The target is a DUF4361 domain-containing protein from Bacteroidales.

Target sequence: MKTMIKKAGYFLAMFALAACEPFDFEQEMGQKVICIISDNDLVYTGMHDLNQSESTGYISINCGGSLQIDRDVDVTLEYAPEVLQSYNKIKYDIDQSKYAKELPSKYYSIAQMGVTLKVGSPDTYNVMPIQVKPEGLSPDSIYLIPLRIKSVSAYSVNPDKSQVLYQIQMKNLYARTDEATIYNAAGKLQKEGESERDAAASQTFHPLTKNSFRIFAGIKGYEKNEEVIKKNGIIVTVNEDNSLTMKPYNADFIEVASINEEQPNYYGNYELADVYGGKKRQRFNFKYKYRFKGESKWEIVDMRSLRSVTLDQIDE

Starting minibinder: MSEELKRLIFEKHRLGQEYDEENERLARSGDSGERKRIIRKLHRLSEEIDRVSEQIKEARKRE

In silico complex, binder last:
Amino acid sequence: MKTMIKKAGYFLAMFALAACEPFDFEQEMGQKVICIISDNDLVYTGMHDLNQSESTGYISINCGGSLQIDRDVDVTLEYAPEVLQSYNKIKYDIDQSKYAKELPSKYYSIAQMGVTLKVGSPDTYNVMPIQVKPEGLSPDSIYLIPLRIKSVSAYSVNPDKSQVLYQIQMKNLYARTDEATIYNAAGKLQKEGESERDAAASQTFHPLTKNSFRIFAGIKGYEKNEEVIKKNGIIVTVNEDNSLTMKPYNADFIEVASINEEQPNYYGNYELADVYGGKKRQRFNFKYKYRFKGESKWEIVDMRSLRSVTLDQIDE
Amino acid sequence: MSEELKRLIFEKHRLGQEYDEENERLARSGDSGERKRIIRKLHRLSEEIDRVSEQIKEARKRE
């Protein structure tokens, strides 16, 4: 049974690739095979905009072959944590610090675990919605929802396309997780009791909420290491008037304060400036001080950070 | 359109192209010292673009 299904699936898949040509083969065209659509490594990535209170992702389920279905097909899915376990083993082996995590259930909901492919529909597919609330997830982690086809009411399942790892990516206006978000920072640093000094560095931003992101203090470069993140992380919130507020990512490790004597809650501002055409500069003017827990002297930071963007990149 | 406004528009375009070129150089640069010099140049270009942009606003008011 399983061997016949696999052979039929592979045979149908190879013929389906050739079916972009005008063929009339009864063997291939008479068999229907149910698949989940995915990218490489069974992963399918959904980008979730933190500006939306509830963000919908989709898993696509398709019936292959050249003929229309002749009956409704109920496709039932199930959670498949063993798919995630295999993925981690193959990809990261013994380096458990890099393992992808199963998305905790409080961050999403699936109203119905499956779809029905309807006879008479113009489409060979249907989509299963996943409601995602990504706020609160770590931007340093990979989160996956592991799913597989549990059963189909008609036809057969392609065994090579019966599983999916739905990956959560998130973004806001300032940062995104599907690629490193790099700002180019320049300005002044000054430890209390010492001379002011010039500084320039690349600065990585990580999205947290619709209007907040994390940076590392001063010119500290990002490291994907829990202890480094706890020590150096600062949460930046962009207010409605584009002023900034700042607080420690983890207050057990770092203190952050304003340097503005007249406005003790002012940490700088955000602005979007033109270049030419559809190109813009995202610009942060950071004005703050920080110190690590146990240290007495503050490091004063007066730095500007720039990122080149297009209107399309911002509006996505 | 006045010759002043044409010159300012051209200058803003030229500065923008130089800004793009420096960003491309930065993306290819691995040397710490070179990266810092490029970042500082990007900030100077950013300031020049701001000044020209303001001059364009003022020139358009006189049109």

Every structure and outcome here is a computed prediction, and none was measured in a lab.

## Trial 1: L42I and S46D

Both mutations are in the binder's second helix. Leu42 grazes the target's Asn184 and Leu306, while Ser46 hydrogen-bonds to the target's Arg281 and Arg283.

With both in place, predicted binding is stronger than for the starting design, and the pair is kept. Ile42 only brushes Leu306, but Asp46 packs against it and forms salt bridges with the target's Arg281, Arg283 and Arg304. A carboxylate amid these arginines is the likely explanation, though the mutations are not tested separately.

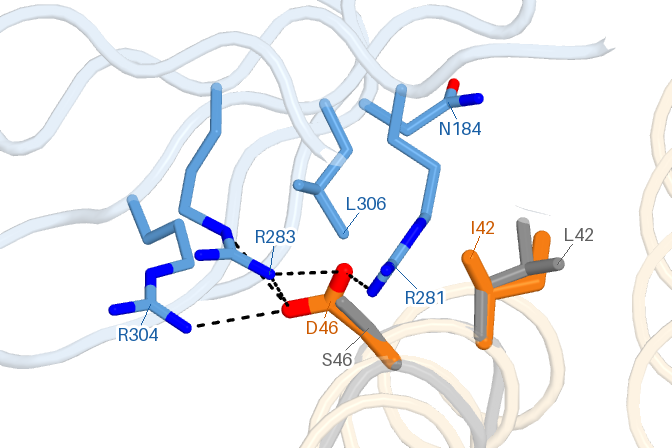
S46D and L42I near the target's Arg281, Arg283, Arg304 and Leu306, with old side chains gray, new ones orange and target residues blue. Here and below, any dashes link polar atoms that lie close in one sampled model; the text counts only contacts that most of the models share.

## Trial 2: I39V

The binder's Ile39, also in helix 2, rests on the target's Asn184, Ala200 and Ala201.

I39V is likely detrimental to binding relative to the best design so far, and is dropped. Valine keeps Asn184 and Ala200 but misses Ala201, suggesting that isoleucine's extra carbon helps cover this patch.

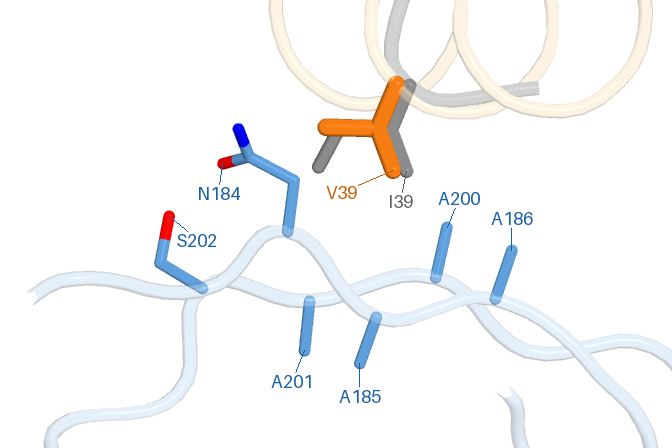
I39V beside the target's Asn184, Ala200 and Ala201.

## Trial 3: I42M

The binder's Ile42 has only its glancing contact with the target's Leu306.

Engineered into the best design so far, I42M is predicted to tighten binding, and it carries forward. Met42 merely skims the target's Asn184, so its own contacts don't explain the gain. Elsewhere, the target's Tyr276 loses the binder's His13 but gains packing from Asp20 and Ile49, plus a hydrogen bond from Asp20. The flexible methionine may let the helices settle differently.

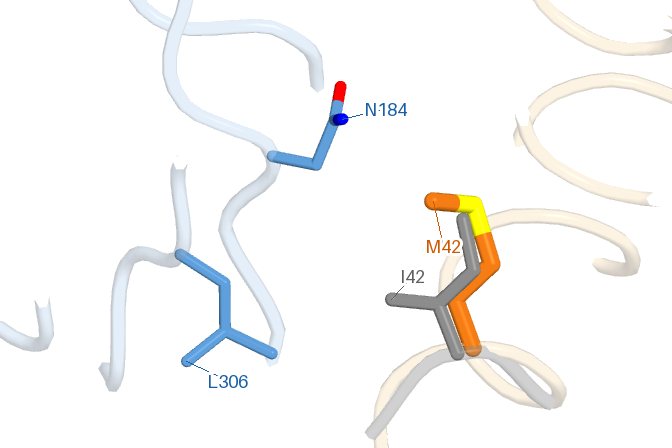
I42M with the target's Asn184 and Leu306.

## Trial 4: L26P and K36F

Leu26, in the binder's first helix, lightly contacts the target's Asn184. Lys36, in its second, lies against the target's Ala200.

This binder is predicted to bind far more weakly than the best design so far, and neither mutation is kept. It has no reliable placement on the target, so there are no new contacts to read. Proline could disrupt the helix, or phenylalanine could fit poorly, and this trial cannot distinguish them.

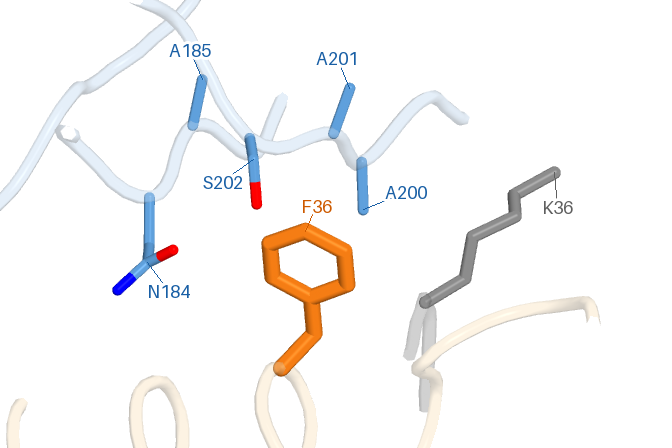
K36F, laid onto the earlier design's pose, near the target's Ala200 and Ala201.

## Trial 5: L26P

Now the binder's Leu26, with its marginal contact to the target's Asn184, changes alone.

L26P probably impairs recognition of the target severely, and is discarded. Again the binding position is uncertain. Proline lacks the backbone NH that a helix needs, so damage to the fold seems likelier than a missed contact. It is enough to account for the previous result, leaving the effect of K36F unknown.

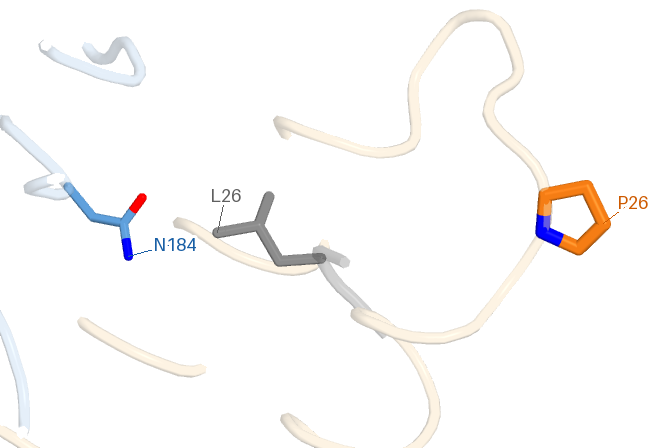
L26P, laid onto the earlier design's pose, with the target's Asn184.

## Trial 6: R35L and R40A

In the binder's helix 2, Arg35 hydrogen-bonds to the target's Ser202, and Arg40 brushes the target's Asp198, Ala199 and Ala200.

Owing to these mutations, the modelled complex weakens, so both arginines stay. Leu35 packs on the target's Ala201 but cannot hydrogen-bond through its side chain, and Ala40 makes no consistent contact. Either loss could be responsible.

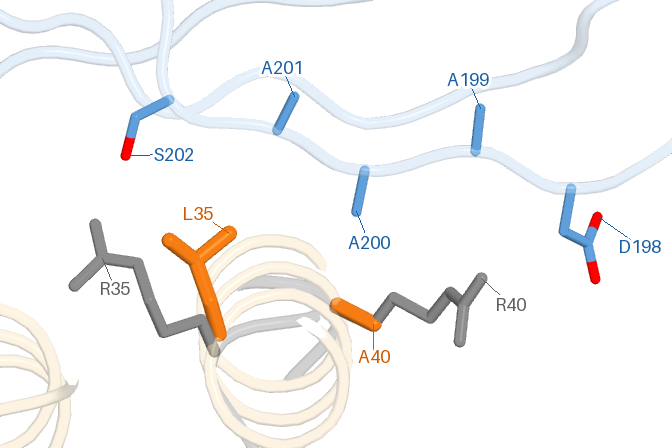
R35L and R40A along the target's stretch from Asp198 to Ser202.

## Trial 7: D20S

The binder's Asp20, in helix 1, packs against and hydrogen-bonds to the target's Tyr276, and forms a salt bridge with its Lys279.

With D20S in place, predicted binding is much weaker than for the best design so far, and Asp20 is retained. The variant cannot be placed with confidence. Serine is shorter and uncharged, so it presumably cannot hold both partners.

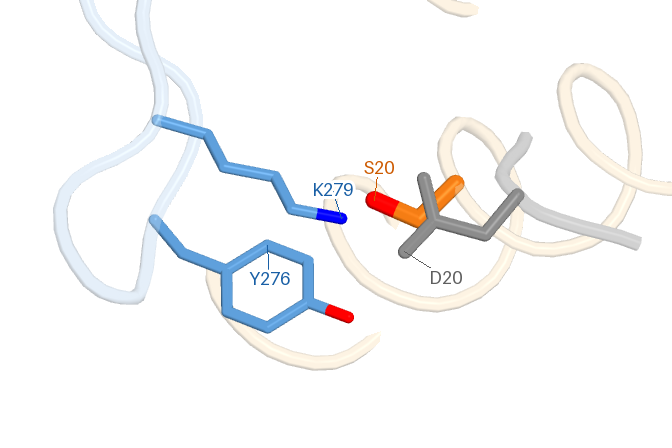
D20S with the target's Tyr276 and Lys279.

## Trial 8: Y19K

Next door in the binder, Tyr19 packs against the target's Tyr276 and Arg281.

Y19K is likely very detrimental to binding, and is set aside. The binder docks differently, with Lys19 making no lasting target contact. Losing the ring and bringing a positive charge toward Arg281 could both contribute.

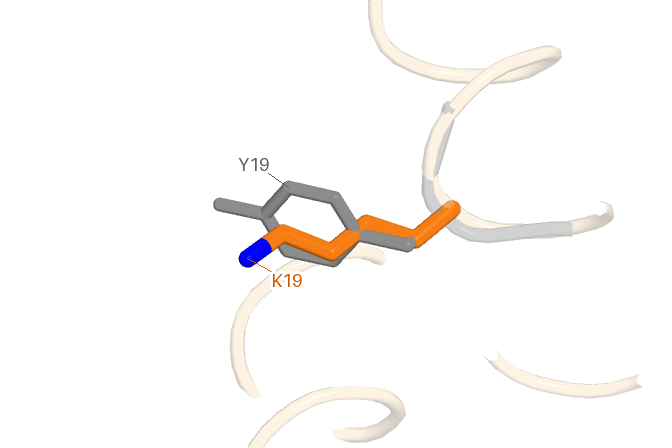
Y19K, with the old binder laid onto the new pose and no target residue close enough to draw.

## Trial 9: G16V

The binder's Gly16, a turn earlier in helix 1, just reaches the target's Tyr276.

Adding G16V to the best design so far loosens predicted binding, so glycine stays. Val16 packs on the target's Val275, but Tyr276 loses the binder's Asp20 and Ile49 while regaining His13. The added bulk seems to disturb the fit around that ring.

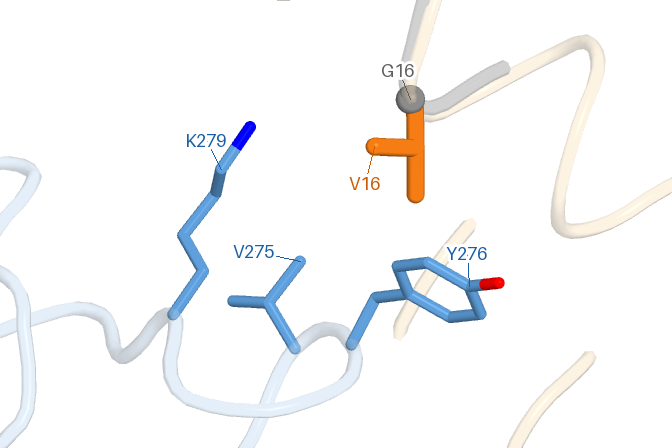
G16V near the target's Val275, Tyr276 and Lys279.

## Trial 10: Y19E

The binder's Tyr19, lying against the target's Tyr276 and Arg281, now becomes glutamate.

This binder is expected to bind far more weakly than the best design so far, and is not kept. Glu19 does form a salt bridge with Arg281, but positions 19, 20 and 49 of the binder all stop packing on Tyr276. Since both charges fare badly here, the ring's packing probably matters more than charge pairing.

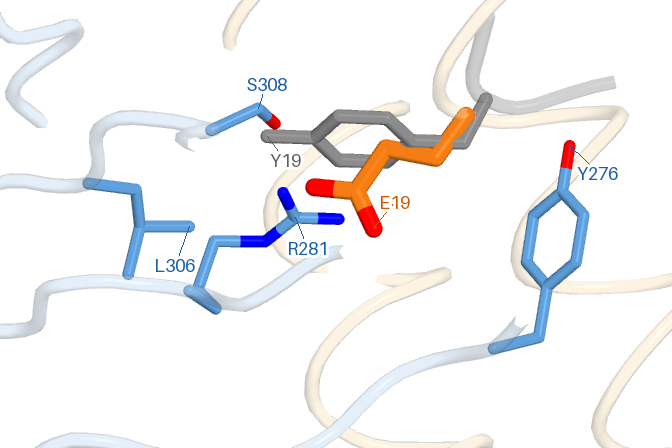
Y19E with the target's Tyr276 and Arg281.

## Trial 11: Y19M

Here methionine replaces the binder's Tyr19 at its contact with the target's Tyr276 and Arg281.

Y19M probably impairs recognition, though less than either charged substitution, and Tyr19 remains. Met19 holds on to Tyr276 but loses Arg281. A nonpolar chain apparently does part of the job, while the broad aromatic ring serves both partners.

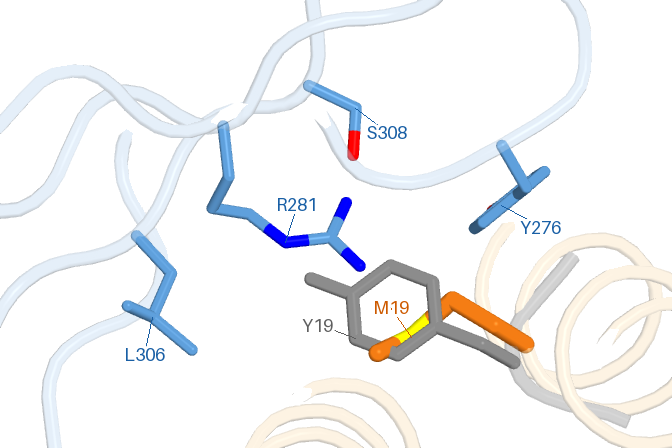
Y19M with the target's Tyr276 and Arg281.

## Trial 12: R35F

This time the binder's Arg35, which hydrogen-bonds to the target's Ser202, changes alone.

Owing to R35F, the predicted complex weakens sharply, and the mutation is dropped. Phe35 packs on the target's Ala201 and Ser202 without the hydrogen bond. Together with the leucine variant, this suggests that nonpolar packing is a poor substitute for arginine here.

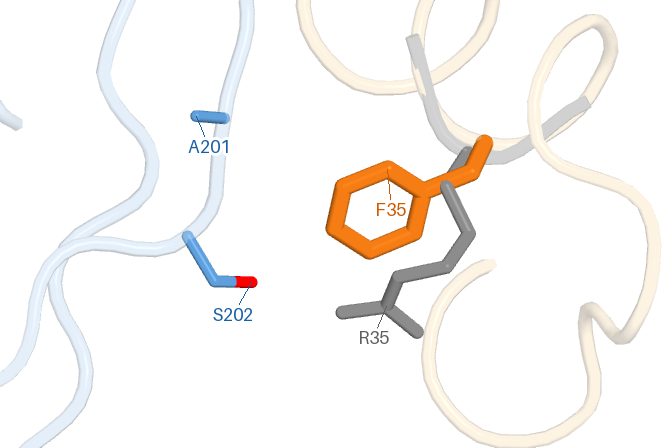
R35F beside the target's Ala201 and Ser202.

## Trial 13: G16Y

The binder's Gly16, in faint contact with the target's Tyr276, becomes tyrosine.

With G16Y in place, predicted binding is far weaker than for the best design so far, and glycine again stays. Tyr16 packs on the target's Val275 and Tyr276, but the binder's Asp20 loses Tyr276 and its Lys12 loses a hydrogen bond to the Val275 backbone. Tyrosine costs more than valine did, which fits a site with little room.

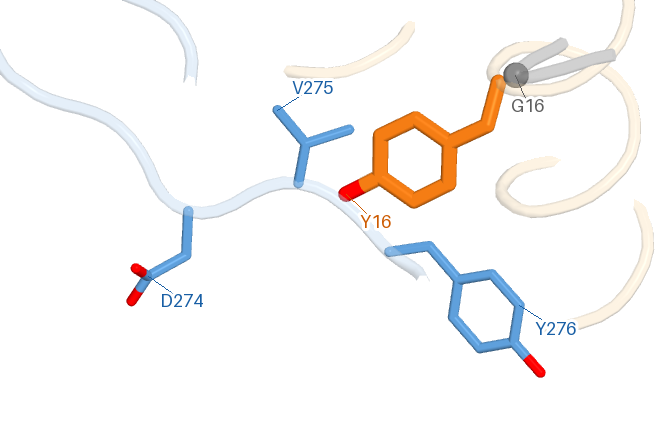
G16Y near the target's Asp274, Val275 and Tyr276.

## Trial 14: H13K

In the best design so far, His13 of helix 1 has no persistent contact with the target.

H13K is likely beneficial for binding, and is kept. Lys13 packs on the target's Tyr276, as does the binder's Gln17, although Ile49 leaves it. The binder's His43 also gains a hydrogen bond to the backbone of the target's Ala186. Lysine's long, flexible chain may reach the tyrosine ring more easily, though the other shifts could contribute.

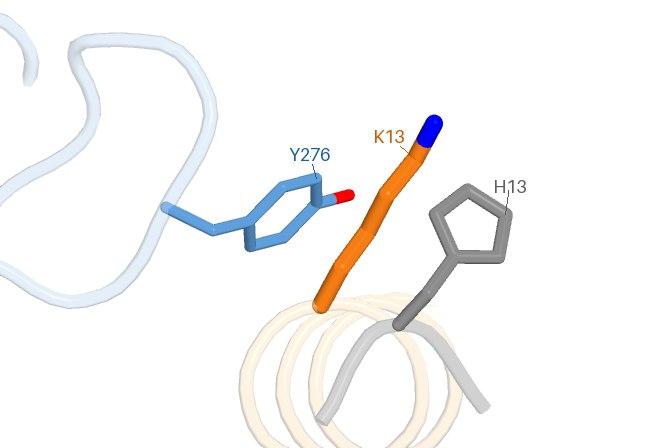
H13K beside the target's Tyr276.

## What this target wants

The best design overall carries H13K, L42M and S46D. It has a confidently modelled interface and is predicted to bind far better than the starting design.

Final sequence: MSEELKRLIFEKKRLGQEYDEENERLARSGDSGERKRIIRKMHRLDEEIDRVSEQIKEARKRE

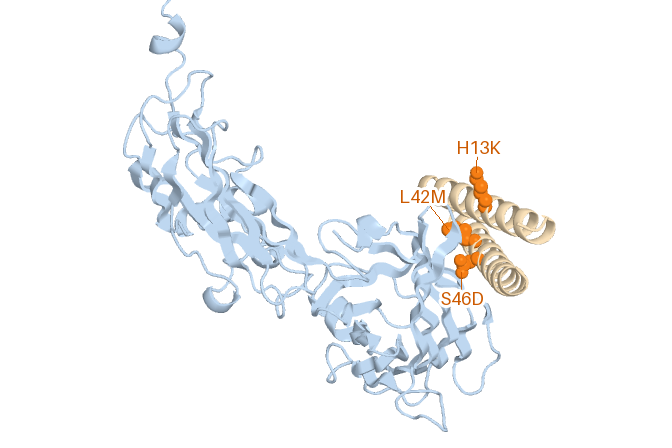
The final complex, with the target pale blue, the binder pale orange and side chains that differ from the start as orange spheres.

On the binder's helix 1, the predictions favor a close fit around the target's Tyr276 and its neighbors. That means lysine at 13, glycine at 16, an aromatic ring at 19 against the target's Arg281, and aspartate at 20 linking Tyr276 and Lys279.

On helix 2, they favor acidic residues facing the target's arginines: Asp46, which arrived in a double mutation, and Asp50, which is never varied. The binder's Arg35 supplies a hydrogen bond to the target's Ser202, Ile39 covers its Ala200 and Ala201, and Met42 helps for unclear reasons. The binder's His43, also untested, hydrogen-bonds to the target's backbone at Asn184 and Ala186.

In the binder, the predictions argue against proline at 26, bulk at 16, either charge at 19, nonpolar replacements at 35, and shorter side chains at 20 or 39. A new contact often fails to pay for the ones it displaces.